# Editing a nanobody against bacterial DNA polymerase subunit beta

The nanobody covers a mixed surface on its target, a bacterial DNA polymerase subunit beta or possibly one domain of it. A helix presents aliphatic and aromatic side chains, a strand carries an aspartate, and a neighbouring stretch of loop and helix offers serine and arginines. All structures here, and all gains, losses and ties, come from computation rather than measurement.

Target: MRAYIWDIPIPQQRVRDFCQRWKIAELSLFGSVLREDFGPDSDVDVLVTFSNDAQWSLYEWVEMIAELREIFGRDVDLLSRQSLRNPFRRHEILKTRETLYAA

Starting nanobody: QVQLVESGGGLVQAGGSLRLSCAASGYPFDDVDQGWFRQAPGKEREGVAAMEWERPQPLYADSVKGRFTISRDKGKNTVYLQMDSLKPEDTATYYCAALSDGGSWPFKLQWGQGTQVTVSS

Residues are numbered sequentially along each chain, without an antibody numbering scheme. Each variant is built on the current lead, initially the starting nanobody, and compared with it.

## 1. L99Q/G103Y/K108R/L109A

All four edits lie in CDR3. Binder L99 packs on target L58 and W61, and L109 on target V62 and I65. G103 shares a backbone hydrogen bond with target S83, while K108 forms a salt bridge with target D43 and touches D77.

The variant is predicted to bind worse and has no reliable placement. Replacing two leucines with polar or small residues may weaken the hydrophobic contact, but no single edit can be blamed.

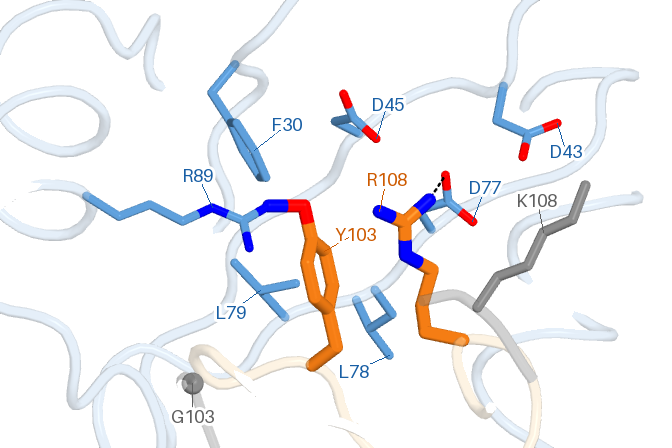
K108R and G103Y near target D43, D77 and R89, with old side chains gray, new ones orange and target residues blue. These views use one predicted model apiece and draw its polar contacts as dashes; the text goes by what most predictions agree on, which may be fewer bonds.

## 2. E52I

Binder E52, in CDR2, rests on target S57 and hydrogen-bonds to the backbone of target L58.

Predicted binding is worse, and the complex is poorly defined. An isoleucine side chain cannot make that hydrogen bond, and here nothing seems to compensate.

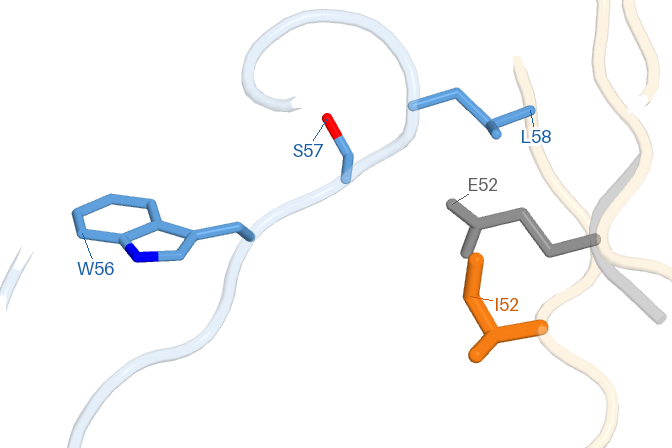
E52I beside target W56, S57 and L58.

## 3. A50L

Binder A50, also in CDR2, sets its methyl group against target L58.

This variant is predicted to bind worse, with no dependable pose. Leucine suits a hydrophobic neighbour chemically, so the likely problem is size.

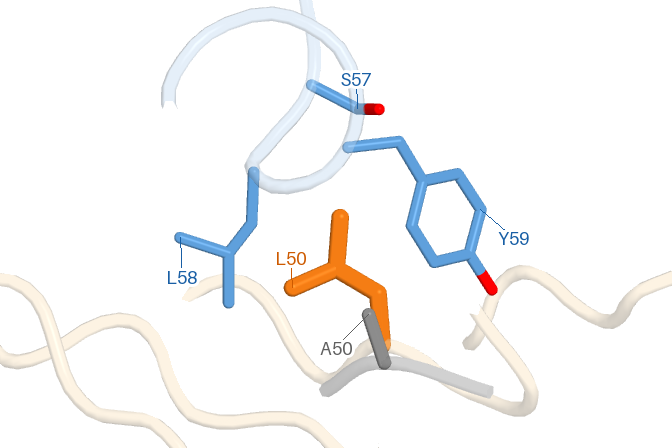
A50L with target S57, L58 and Y59.

## 4. P106G

In CDR3, binder P106 lies against target R89.

The glycine version is predicted to bind worse, and its position is uncertain. Losing the ring removes a packing surface and loosens the backbone, apparently without any return in this loop.

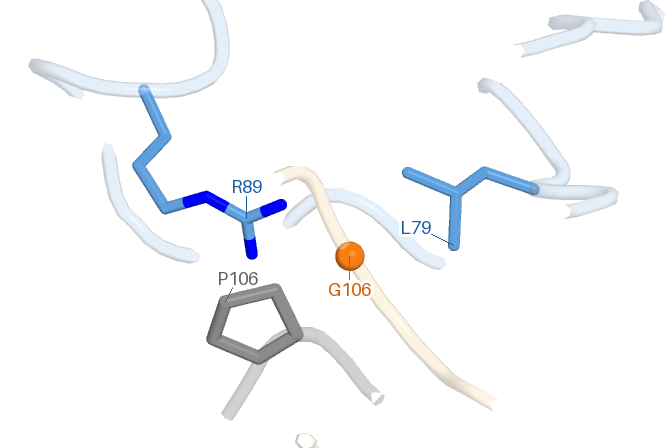
P106G near target L79 and R89, with the variant laid onto the earlier design's pose.

## 5. A50K

This edit puts a long, charged side chain where binder A50 touches target L58.

The variant is predicted to bind worse and finds no clear pose. Leucine and lysine differ in chemistry but both exceed alanine in bulk, which suggests a tight space.

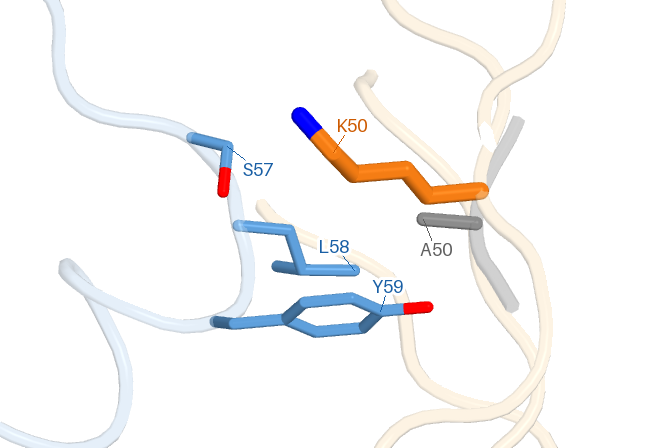
A50K among target S57, L58 and Y59.

## 6. P106I

Isoleucine replaces the CDR3 proline that packs on target R89.

Binding is predicted to be worse, without a trustworthy model of the complex. Hydrophobic bulk alone seems unable to stand in for proline, perhaps because loop shape matters here.

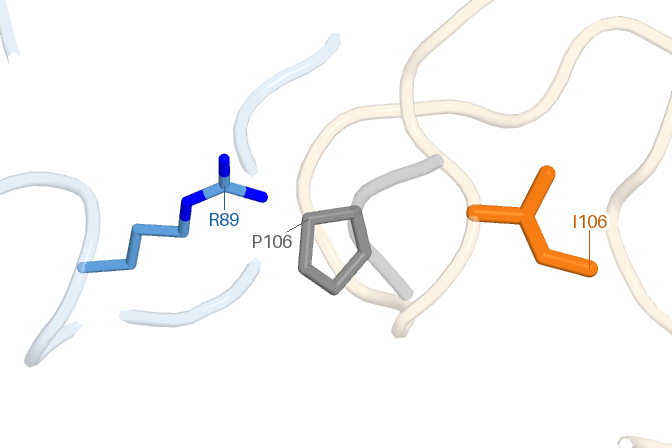
P106I next to target R89.

## 7. E52I/S104G/P106G/K108R

Binder E52 contacts target S57 and the L58 backbone. In CDR3, S104 grazes target R89, P106 packs on it, and K108 pairs with target D43 while touching D77.

The variant is predicted to bind better and becomes the current lead. The pose shifts: G104 makes backbone-to-backbone hydrogen bonds with target R85 and N86, and G106 makes one with S83. R108 forms a salt bridge with target D77, and I52 still packs on S57.

Binder D33 takes over hydrogen bonding to the target L58 backbone, L99 reaches target S57, and F107 packs on target W61. Binder V48 and A49 lose their hydrogen bonds to target Y59, and E54 loses its salt bridge with target R85.

The two glycines plausibly let CDR3 approach closely enough to pair backbones. E52I and P106G each hurt the prediction alone, so their effect depends on context, and the gain belongs to the combination.

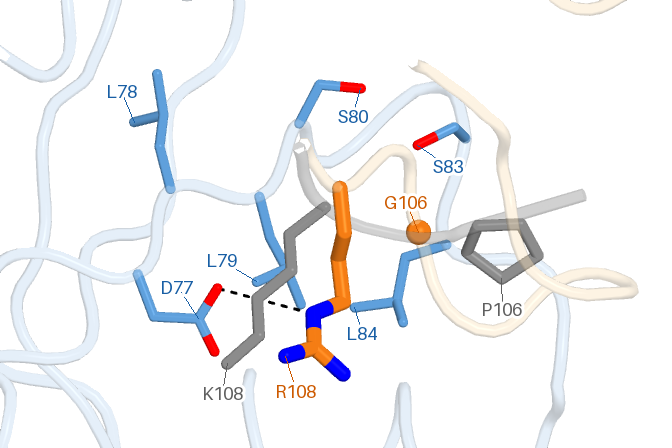
K108R and P106G near target D77, L79 and S83, with the old binder laid onto the new pose.

## 8. G104N/L109I

Binder G104 bonds to the backbone of target R85 and N86, and L109 packs on target V62 and I65.

The pair is predicted to bind far worse, leaving the pose unresolved. Asparagine may crowd the backbone pairing, or isoleucine's earlier branch may fit the helix poorly.

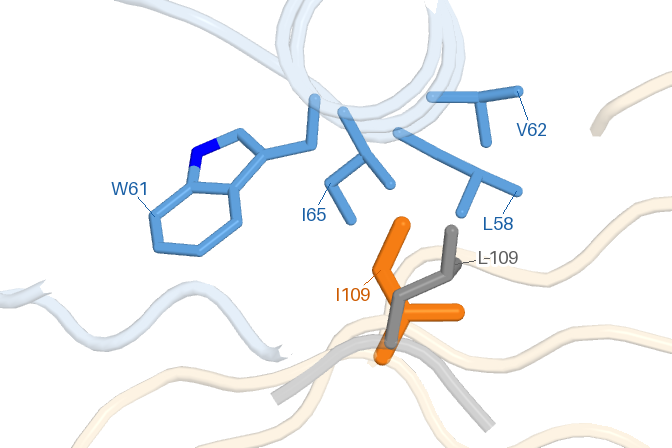
L109I facing target L58, W61, V62 and I65.

## 9. L99I/G106P/F107Y/L109R

Binder L99 touches target S57, L58 and W61, and L109 touches V62 and I65. G106 and F107 both hydrogen-bond to target S83, with F107 also packing on S83 and W61.

This variant is predicted to bind far worse, and no convincing complex emerges. Proline lacks a backbone NH and arginine brings charge to a hydrophobic patch, though either explanation is tentative among four edits.

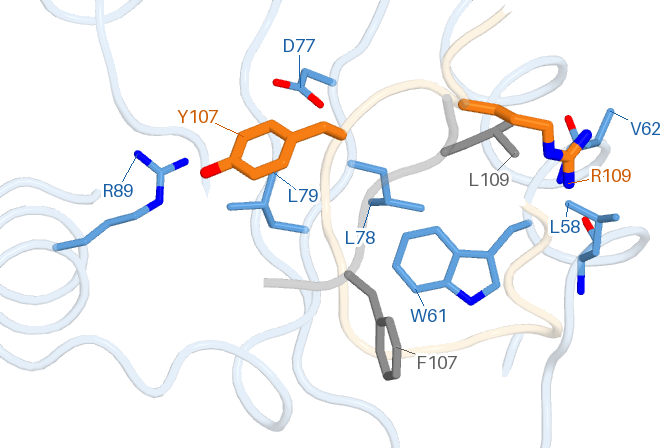
F107Y and L109R near target L58, W61, V62 and D77, with the variant laid onto the earlier design's pose.

## 10. G106D

Binder G106 pairs its backbone with that of target S83.

With aspartate, predicted binding is far worse and the placement unreliable. In the current lead's pose, this position probably needs glycine's small size or backbone freedom.

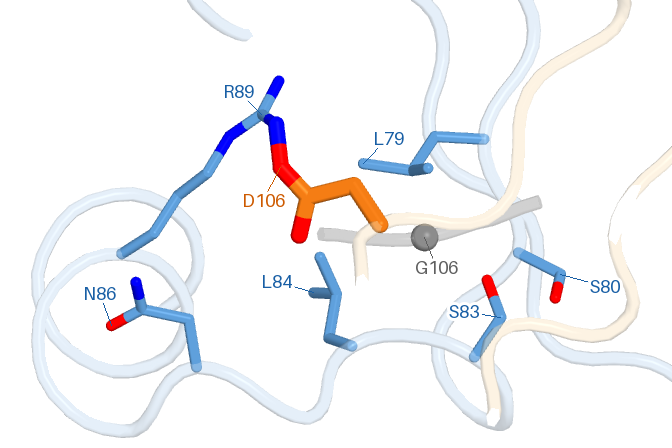
G106D near target L79, S80, S83 and R89.

## 11. L109M

Methionine replaces the CDR3 leucine resting on target V62 and I65.

The variant is predicted to bind far worse. Yet M109 keeps both contacts and reaches target L58 and W61, while binder F107 gains a backbone hydrogen bond with target S80. The contacts do not explain the loss: touching more residues need not mean fitting better.

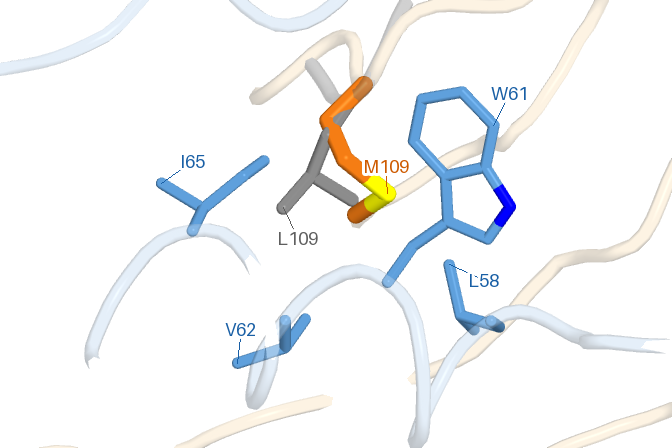
L109M against target L58, W61, V62 and I65.

## 12. G102V/F107P

Binder G102, in CDR3, has no persistent target contact. F107 packs on target W61 and S83 and hydrogen-bonds to S83 through its backbone.

This variant is predicted to bind better and takes over as the current lead. P107 keeps the packing but loses the hydrogen bond, V102 still makes no lasting contact, and binder W105 now packs on target L79. Both edits restrict backbone motion and may steady the loop, but their contributions cannot be separated.

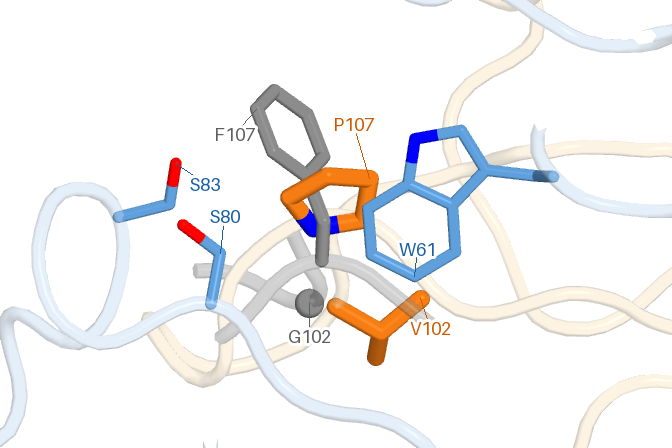
F107P and G102V with target W61, S80 and S83.

## 13. D33H/G104Y/W105Y/L109I

Binder D33, in CDR1, packs on target L58 and bonds to its backbone. G104 pairs with target R85 and N86, W105 packs on L79 and R89, and L109 on V62 and I65.

The result is predicted to bind far worse, with no settled pose. Several anchors change at once, so the cause is unclear, although the same two positions, 104 and 109, changed in variant 8.

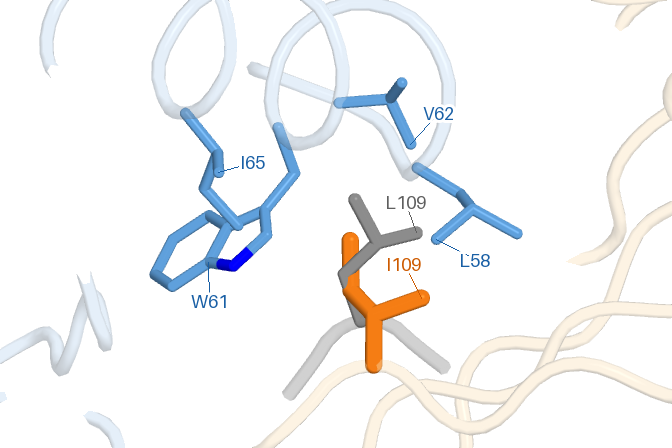
L109I beside target L58, W61, V62 and I65.

## 14. G104N/G106R

These two binder glycines pair with the target backbone, G104 at R85 and N86, and G106 at S83.

Replacing both is predicted to make binding far worse, and the docking is uncertain. Side chains probably obstruct the close approach, and arginine also adds positive charge near the target's arginines.

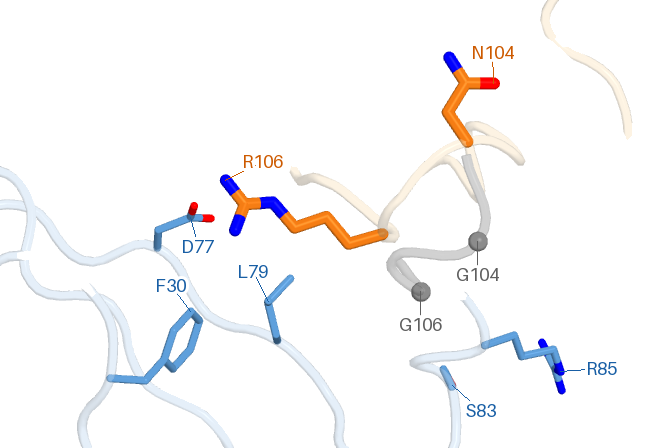
G106R and G104N near target D77, L79, S83 and R85, with the variant laid onto the earlier design's pose.

## 15. S100P

Binder S100 sits in CDR3 and makes no consistent contact with the target.

The proline variant is predicted to bind better and is kept as the current lead. P100 gains no steady contact, and binder L99 no longer touches target S57. Contacts therefore do not account for the gain; proline may instead hold the loop in a suitable shape.

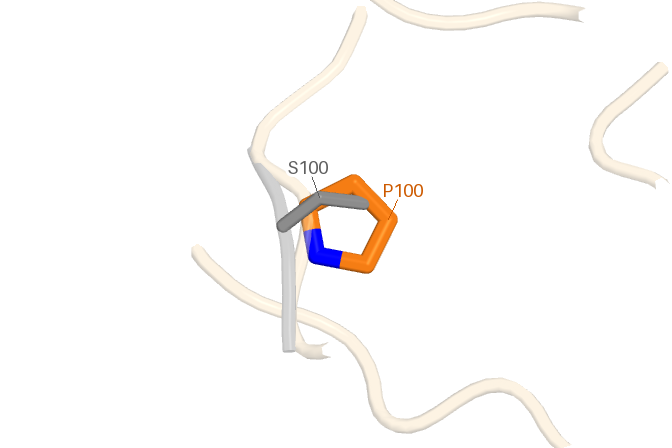
S100P, with no target residue close enough to be drawn.

## 16. L59I

Binder L59, in CDR2, only brushes target Y59.

The variant is predicted to bind about as well, so the current lead stands. Isoleucine makes the same faint contact, suggesting that branching matters little at this edge.

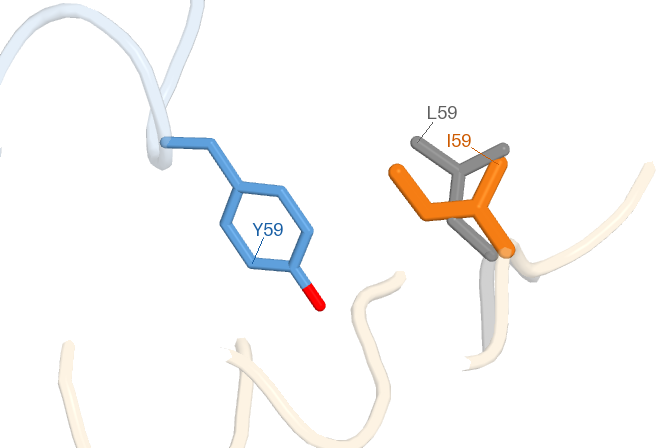
Binder L59I beside target Y59.

## The final design

The best design is variant 15, carrying E52I/S100P/G102V/S104G/P106G/F107P/K108R. It is predicted to bind far better than the start, with a confidently modelled interface.

Final nanobody: QVQLVESGGGLVQAGGSLRLSCAASGYPFDDVDQGWFRQAPGKEREGVAAMIWERPQPLYADSVKGRFTISRDKGKNTVYLQMDSLKPEDTATYYCAALPDVGGWGPRLQWGQGTQVTVSS

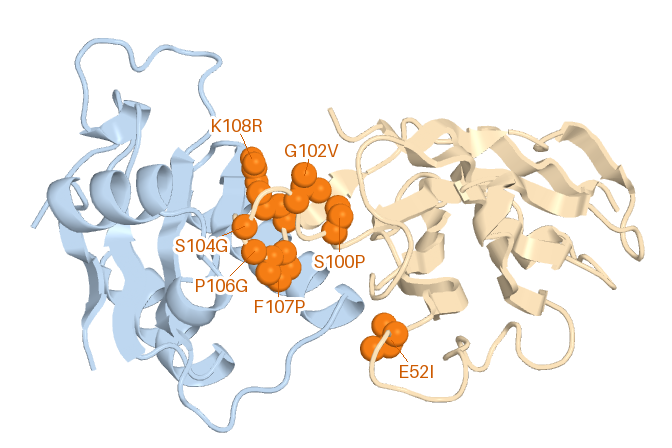
The final complex, with the target pale blue, the binder pale orange and side chains that differ from the start as orange spheres.

## What this target wants

On the target helix spanning L58 to I65, the predictions favor closely fitted hydrophobic side chains: binder F37, L99, L109 and W111, with a small alanine at 50. At its start, binder I52 rests on target S57 and D33 bonds to the L58 backbone.

Along target S83 to N86, they favor backbone pairing through glycines at binder 104 and 106, supported by G103. Around this stretch, binder W105 packs on target L79 and R89, and salt bridges join binder R108 to target D77 and binder D101 to target R85. Proline at 100 is favored, as is V102 together with P107, probably for shaping CDR3.

The predictions argue against bulk at 50, side chains at 106 in the final pose, and replacing L109, even with methionine. Side chains at 104 also look risky, though that position is never changed alone.